The surface this nanobody covers is a patch of short strands and neighbouring loops, where small hydrophobic side chains lie among arginines and an aspartate. It belongs to a VWFC domain-containing protein from Steinernema. All structures and binding effects described here come from computation, with nothing measured at the bench.

The target sequence is: MNVLIPLFFAVLVSAQAERSYLPGSWSAWTNVCTDVCGLCGTTVRIRRCLAGTCVGDVREDTKERCGPELCPFPRRTCCGSAKPGREGKHIVCVEPANA

The starting nanobody is: QVQLQESGGGLVQAGESLRLSCAASGGIFDLYIMGWFRQAPGKEREFVASIYVEVDLTYAMDFVKGRFTISRDNSKNTLYLQMNSLKPEDTAVYYCAASEDPTVRGKPEKWDYWGQGTQVTVSS

Computed backbone of the complex, before any changes:
Amino acid sequence: MNVLIPLFFAVLVSAQAERSYLPGSWSAWTNVCTDVCGLCGTTVRIRRCLAGTCVGDVREDTKERCGPELCPFPRRTCCGSAKPGREGKHIVCVEPANA
Amino acid sequence: QVQLQESGGGLVQAGESLRLSCAASGGIFDLYIMGWFRQAPGKEREFVASIYVEVDLTYAMDFVKGRFTISRDNSKNTLYLQMNSLKPEDTAVYYCAASEDPTVRGKPEKWDYWGQGTQVTVSS
């Protein structure tokens, strides 16, 4: 009788303690852009720790350009060397091929 | 539930500065992004600036770049908007907002939580 109760109790306590030391559960990475238009931004991916203790970074910066929609007036239409061009049936900011 | 409370609004002269605060409480650990919106009389609510929680990634609209700075104190769960060089055109009710969806941007209807607003009035 008492042996079963202590063993069951010890398993529950160990499970709670082990959860405190387990690697955490990360959310999926989500891509966000540092700007909204003009190919002016770069992609940053972000995540958050959902449970436990997570190892790793919450943020990774990339050099991948993003936000290709034309900027509305009064902003400059495209940033840097990007210019309006076709991408499929849409007009967006693109880098000129081989400067 | 997440609760947001703005403070720091008031009446100031053109060229002066104000700092708005937004205290967040409740289930704040689910928040990914916080931001400021404003609504002038007779106008729609307009996005001002945002910051991603825990990653200190910010975005601000061009009409306020160089004058307004968004920031967050993670230890106090408090969002700030430092407003410098204020103009009469900045007169509005300023709202703190937050979302559990990191992909929201400037559309007010996409944001999950809102404060009650704080009035900023800039006189010439």

Residues are numbered sequentially along each chain, without an antibody numbering scheme. In the starting model, the binder's CDR1 loop meets target R48, CDR2 stretches across V32, D35, V36, I46, V58 and R59, and CDR3 rests on T30. The binder's framework residue D62 forms a salt bridge with target R75. Each step alters the parent sequence, meaning the best design so far.

The first step, L57P in CDR2, may make the binder less potent than the parent sequence. L57 packs against target R59, whereas the proline variant has no reliable docked model. Proline restricts the backbone and removes its hydrogen-bond donor, which could distort the loop.

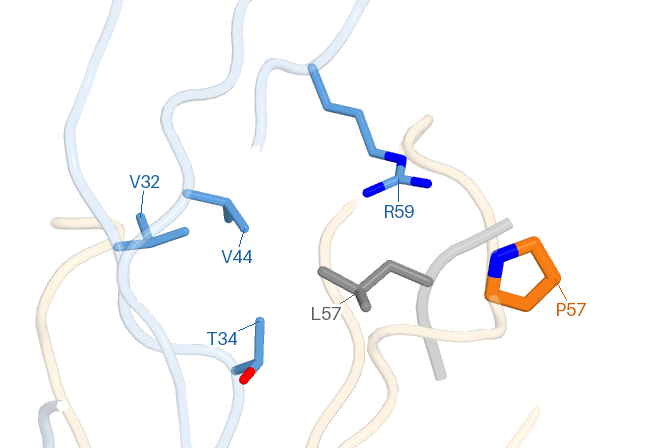
L57P near target V32, T34, V44 and R59, with the old side chain gray, the new one orange and target residues blue. Here and below, any dashes link polar atoms that lie close in one sampled model; the discussion ignores those that don't recur across predictions.

Three substitutions come next: L31S, P102L and R105F. The predicted outcome is a decline in binding. In the parent, the L31 backbone hydrogen-bonds to target R48, P102 rests on T30, and R105 grazes C33 and V36. The variant cannot be placed with confidence, and no single substitution can be blamed.

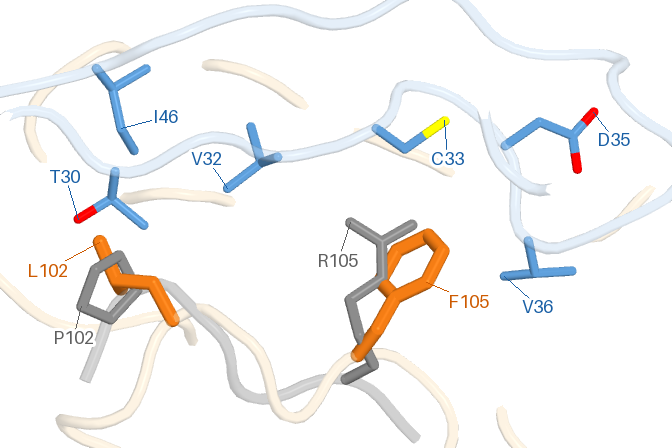
R105F and P102L with target T30, V32, C33, V36 and I46.

The F29P variant is expected to bind about as well as the parent sequence. This CDR1 position hydrogen-bonds to target R48 through its backbone, and proline keeps that bond, so the aromatic ring appears dispensable.

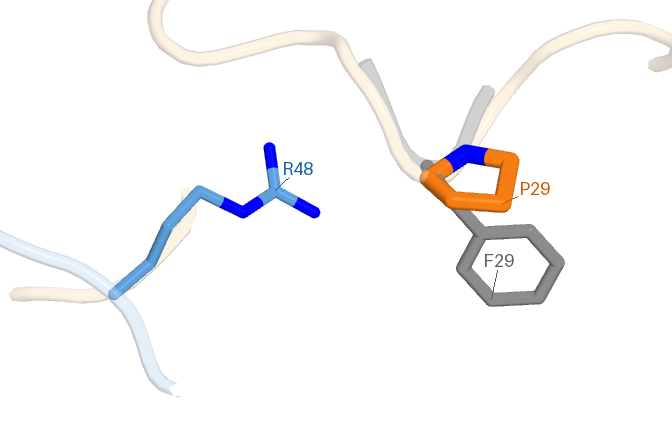
F29P near target R48, with the old binder laid onto the new pose.

L31D may weaken binding. Leucine's backbone bond to target R48 gives way to an uncertain pose. An acid might seem a natural neighbour for arginine, but the hydrophobic side chain perhaps helps hold CDR1 in shape.

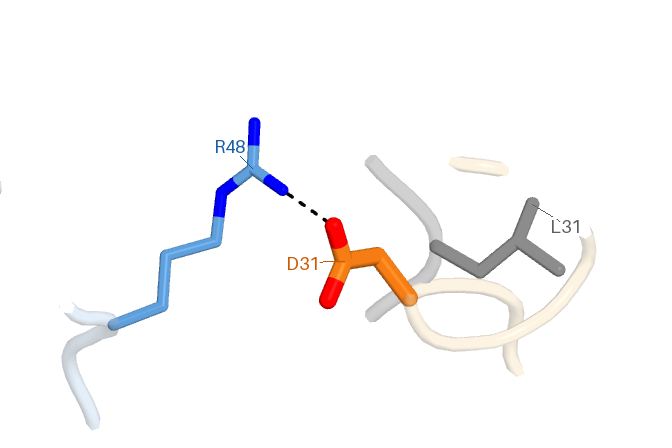
L31D beside target R48.

With D30G, the prediction is essentially no change. Glycine loses the backbone bond to target R48 and only brushes it, while the binder's E54 gains a salt bridge to that arginine. One contact may offset the other.

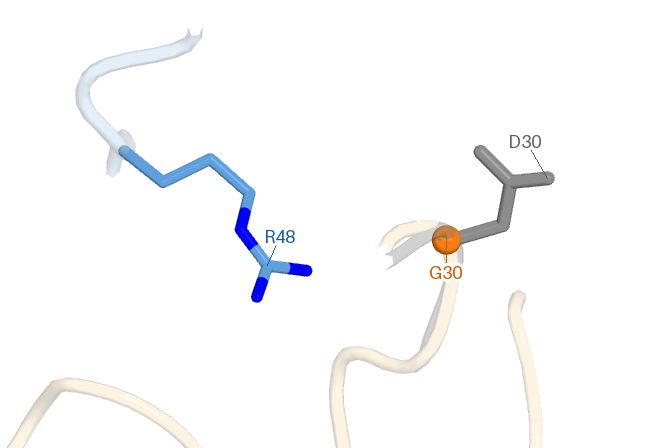
D30G near target R48, with the old binder overlaid on the new pose.

Next to the parent sequence, the Y59D variant is predicted to bind worse. This CDR2 tyrosine lies against target D35 and V36, and without it no convincing pose emerges. Aspartate removes a broad packing surface and would bring like charges together at D35, either of which could hurt.

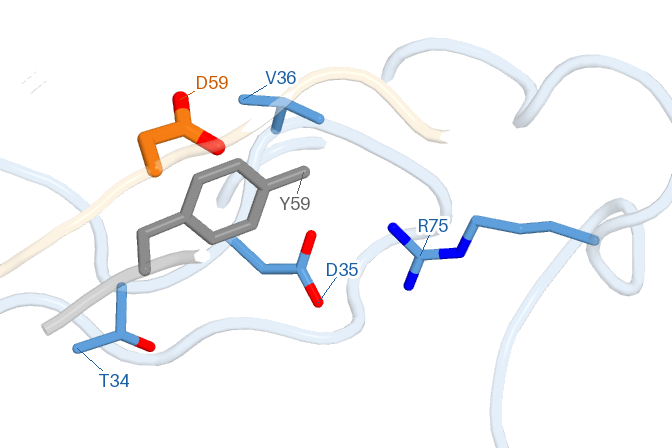
Y59D with target T34, D35, V36 and R75.

D30Y may leave the binder about equally potent. Like glycine, tyrosine makes only glancing contact with target R48, and binder E54 again picks up the salt bridge. Position 30 seems indifferent to side-chain size.

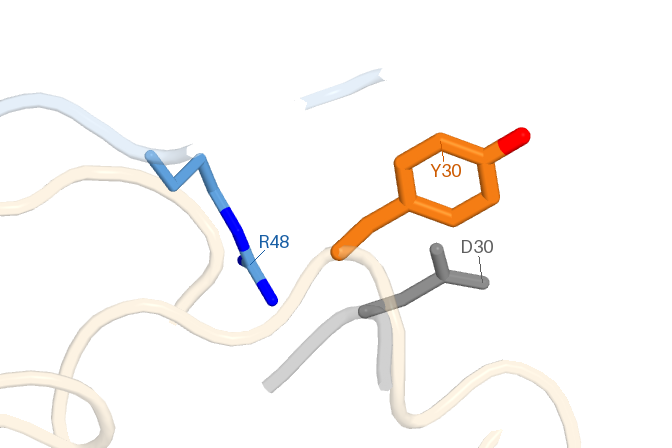
D30Y beside target R48.

The next step combines E54W, L57Y and R105K, and the computed result is a steep decline. In the parent, E54 skims target V58, L57 packs on R59, and R105 lightly touches C33 and V36. The variant has no dependable pose. Two larger aromatics might crowd CDR2, though their effects cannot be separated from the lysine's.

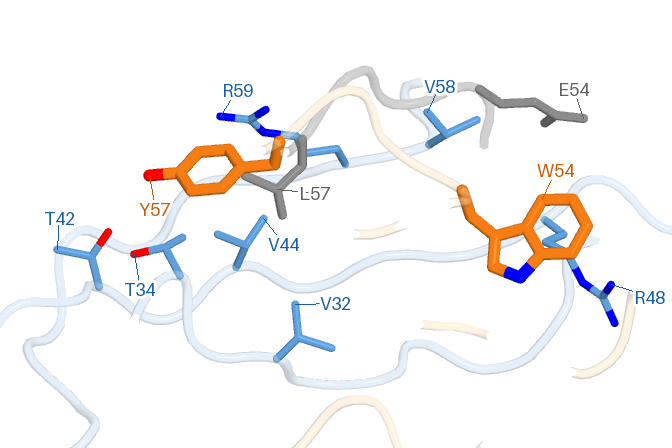
L57Y and E54W near target V44, R48, V58 and R59.

A variant with Y32W, G106V and K110E is predicted to bind better than the parent sequence. In CDR1, Y32 packs only on target R48, while the larger tryptophan covers I46, R47 and R48. In CDR3, valine reaches target V36, where glycine had no lasting contact. Neither residue at 110 engages the target steadily. Added packing is a plausible cause, but the credit belongs to the group, and all three carry forward.

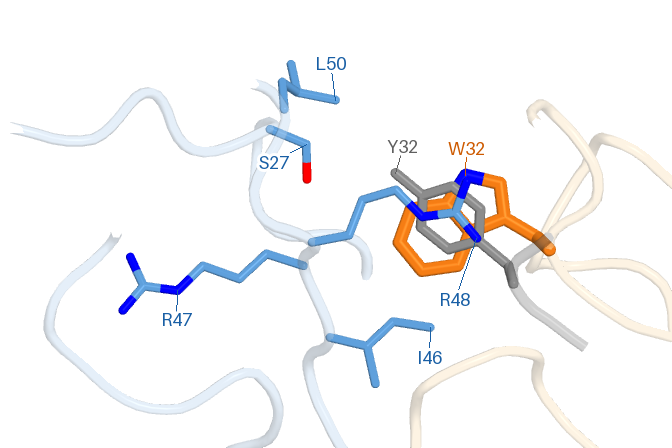
Y32W with target S27, I46, R47, R48 and L50.

Together, D30E, L31V and P102D may make the binder far less potent. In the new parent, D30 grazes target R48, the L31 backbone bonds to it, and P102 sits on T30. The variant cannot be docked reliably. Since position 30 has tolerated very different residues, suspicion falls on the shorter side chain at 31 or the lost proline, without settling on either.

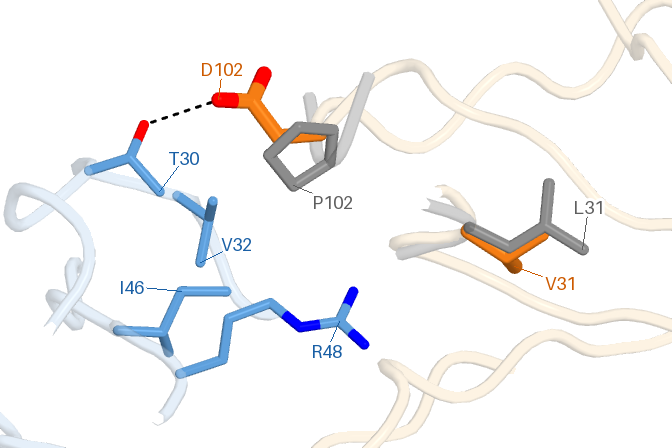
P102D and L31V with target T30, V32, I46 and R48.

L57V, Y59F and R105G follow, with a large predicted drop in binding. In this parent, L57 lightly touches target V32, T34 and R59. Y59 packs on D35 and V36 and hydrogen-bonds to D35 and R75, while R105 forms a salt bridge with E69. Phenylalanine lacks the hydroxyl and glycine the charge, which together might explain why no trustworthy pose remains.

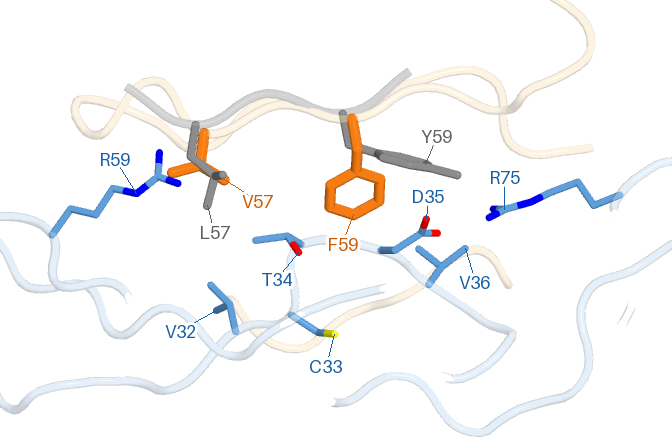
Y59F and L57V near target V32, T34, D35, V36, R59 and R75.

The F29S variant is expected to bind better than the parent sequence, and it becomes the new parent. Serine makes the same backbone bond to target R48 as phenylalanine, so the contacts do not explain the gain.

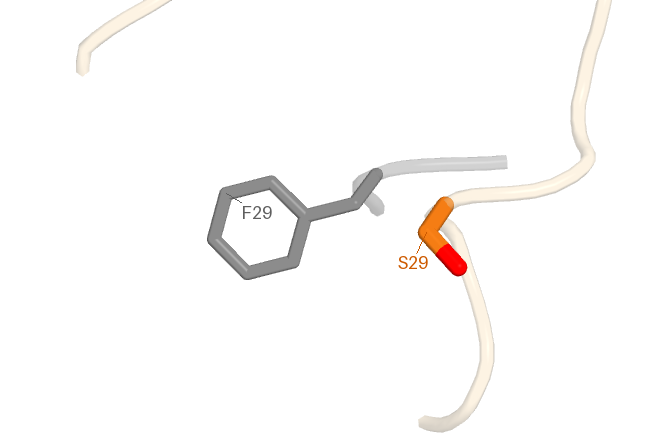
F29S, with no target residue close enough to be drawn.

L31R may reduce potency. Position 31 loses its backbone bond to target R48, and the pose shifts. The binder's S29 also lets go of R48, and W32 comes off I46 and R47. With both charges now faring worse here, leucine's hydrophobic character may be what supports the loop.

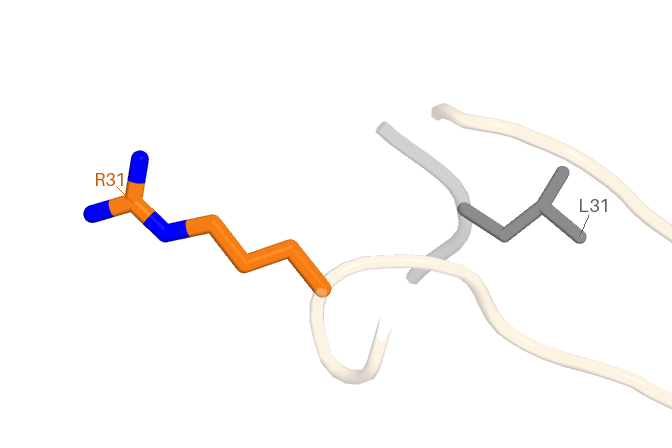
L31R, with the old binder laid onto the new pose and no target residue within drawing range.

For W32D, the modelled outcome is a sharp decline. Tryptophan spans target I46, R47 and R48, whereas the aspartate variant has no credible pose. Despite the two arginines, this spot seems to need a broad ring that can lie against their long side chains and the isoleucine.

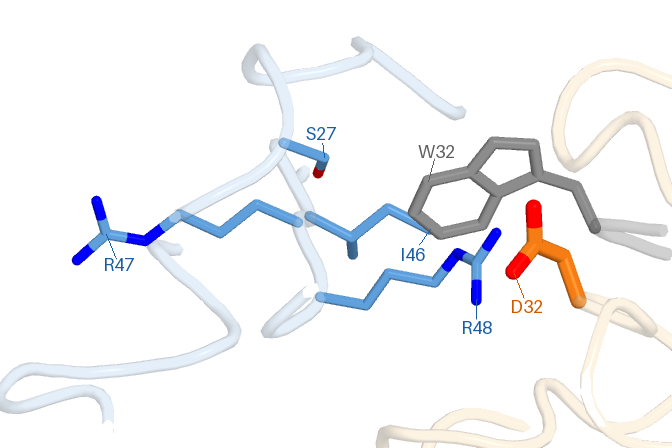
W32D with target S27, I46, R47 and R48.

The S29A variant is predicted to bind about as well as the parent sequence. The backbone bond to target R48 persists, suggesting that serine's hydroxyl adds little. Serine stays.

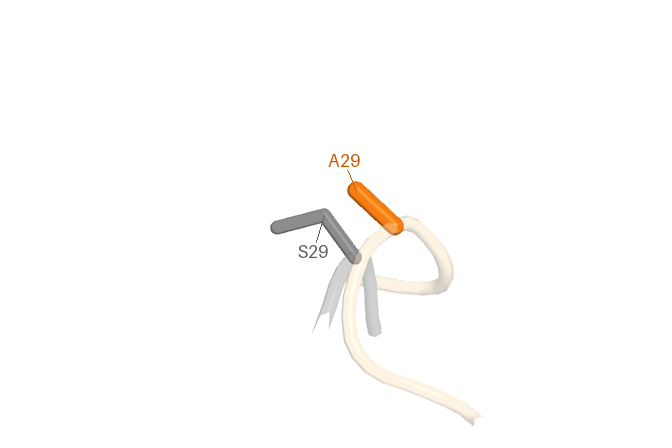
S29A, with no target residue near enough to show.

V55Q in CDR2 may make the binder more potent. Glutamine keeps valine's packing on target I46, V58 and R59, adds hydrogen bonds to the backbones of R47 and V58, and bonds to R59 through its own backbone. Its longer, amide-tipped side chain plausibly suits a spot with both hydrophobic surface and free backbone groups.

Other contacts adjust. Binder L57 now packs on target V44 and R59, and R105 trades its E69 salt bridge for a bond to the C33 backbone. Binder D56 loses a backbone bond to R59, and V106 leaves V36. Q55 joins the parent sequence.

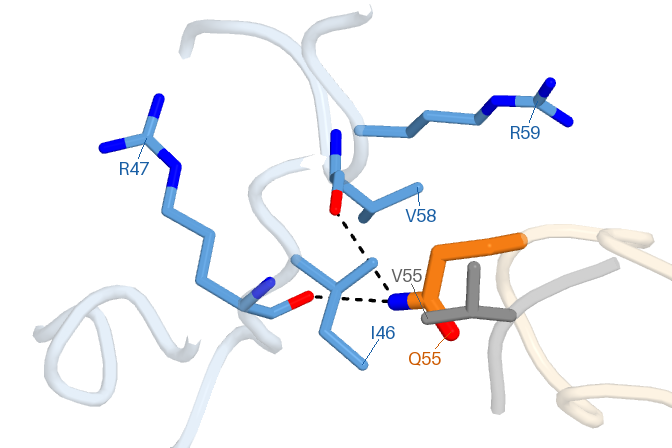
V55Q with target I46, R47, V58 and R59.

S29Y brings no appreciable change in predicted binding. Once again the backbone bond to target R48 survives. Because a large aromatic does as well as serine, the earlier gain from F29S is hard to attribute to smaller size.

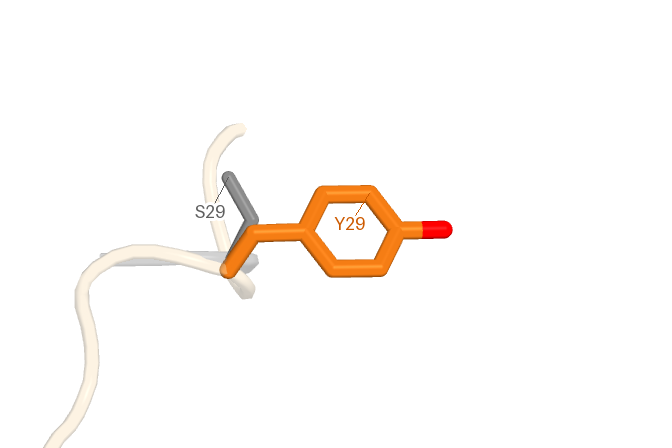
S29Y, with no target residue close enough to appear.

Compared with the parent sequence, the E54M variant is computed to bind worse. E54 packs on target R48 and forms a salt bridge with it, while uncharged methionine only skims R48 and V58. Binder Q55 also loses its bond to the V58 backbone, and L57 its packing on R59. The charge pair probably helps seat the rest of CDR2.

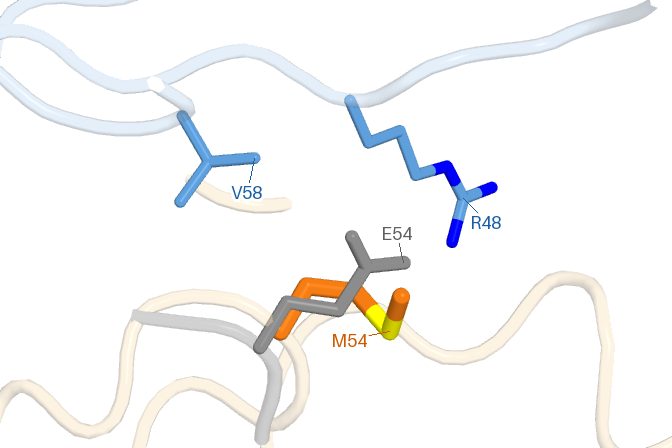
E54M beside target R48 and V58.

L31I may leave potency much as it is. The backbone bond to target R48 holds, while binder R105 exchanges its C33 bond for packing on V36. Isoleucine matches leucine in size and hydrophobicity, which fits a loop-supporting role. The parent keeps leucine.

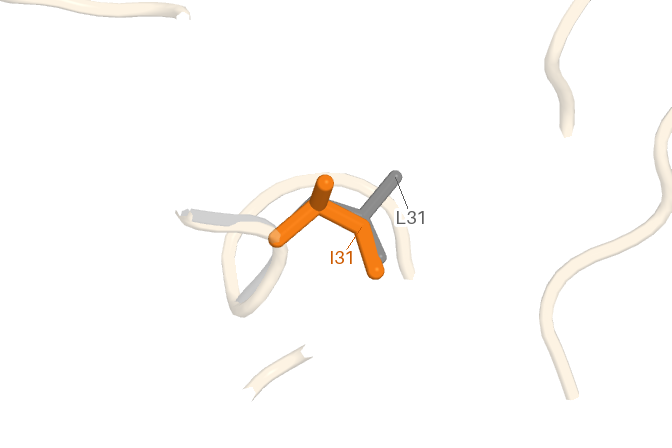
L31I, with no target residue close enough to be drawn.

The best design overall carries F29S, Y32W, V55Q, G106V and K110E. It is predicted to bind far better than the starting nanobody, with a confidently modelled interface.

Its sequence is: QVQLQESGGGLVQAGESLRLSCAASGGISDLWIMGWFRQAPGKEREFVASIYVEQDLTYAMDFVKGRFTISRDNSKNTLYLQMNSLKPEDTAVYYCAASEDPTVRVKPEEWDYWGQGTQVTVSS

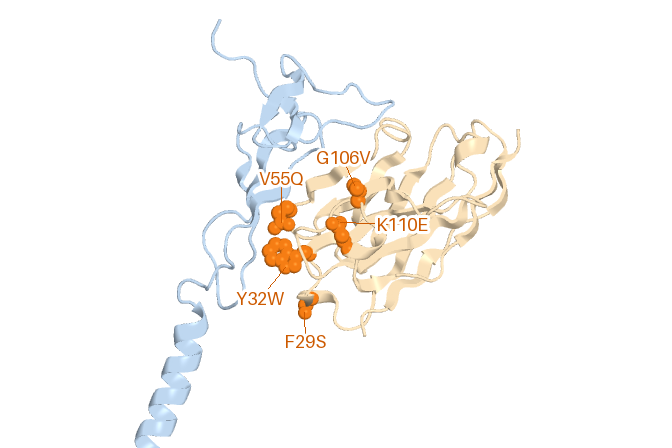
The final complex, with the target pale blue, the binder pale orange and side chains that differ from the start as orange spheres.

The predictions favor a binder that surrounds target R48 and covers the neighbouring I46. That means backbone hydrogen bonds from binder positions 29 and 31, a broad aromatic such as tryptophan at 32, and glutamate at 54 for the salt bridge. Position 31 does best with leucine or isoleucine, while 29 and 30 accept varied side chains.

Along CDR2, the models favor glutamine at 55 to combine packing with bonds to the target backbone, leucine at 57 against V44 and R59, and tyrosine at 59 over D35 and V36. Binder Y52 on target V32 and I46, D62 on R75, P102 on T30 and R105 at C33 complete the interface, although none is tested alone.

The substitutions to avoid, by these predictions, are a charge at 31, aspartate at 32 or 59, proline at 57 and removal of the acid at 54. The target's arginines appear to reward a well-placed carboxylate, but not one that replaces a hydrophobic or aromatic side chain.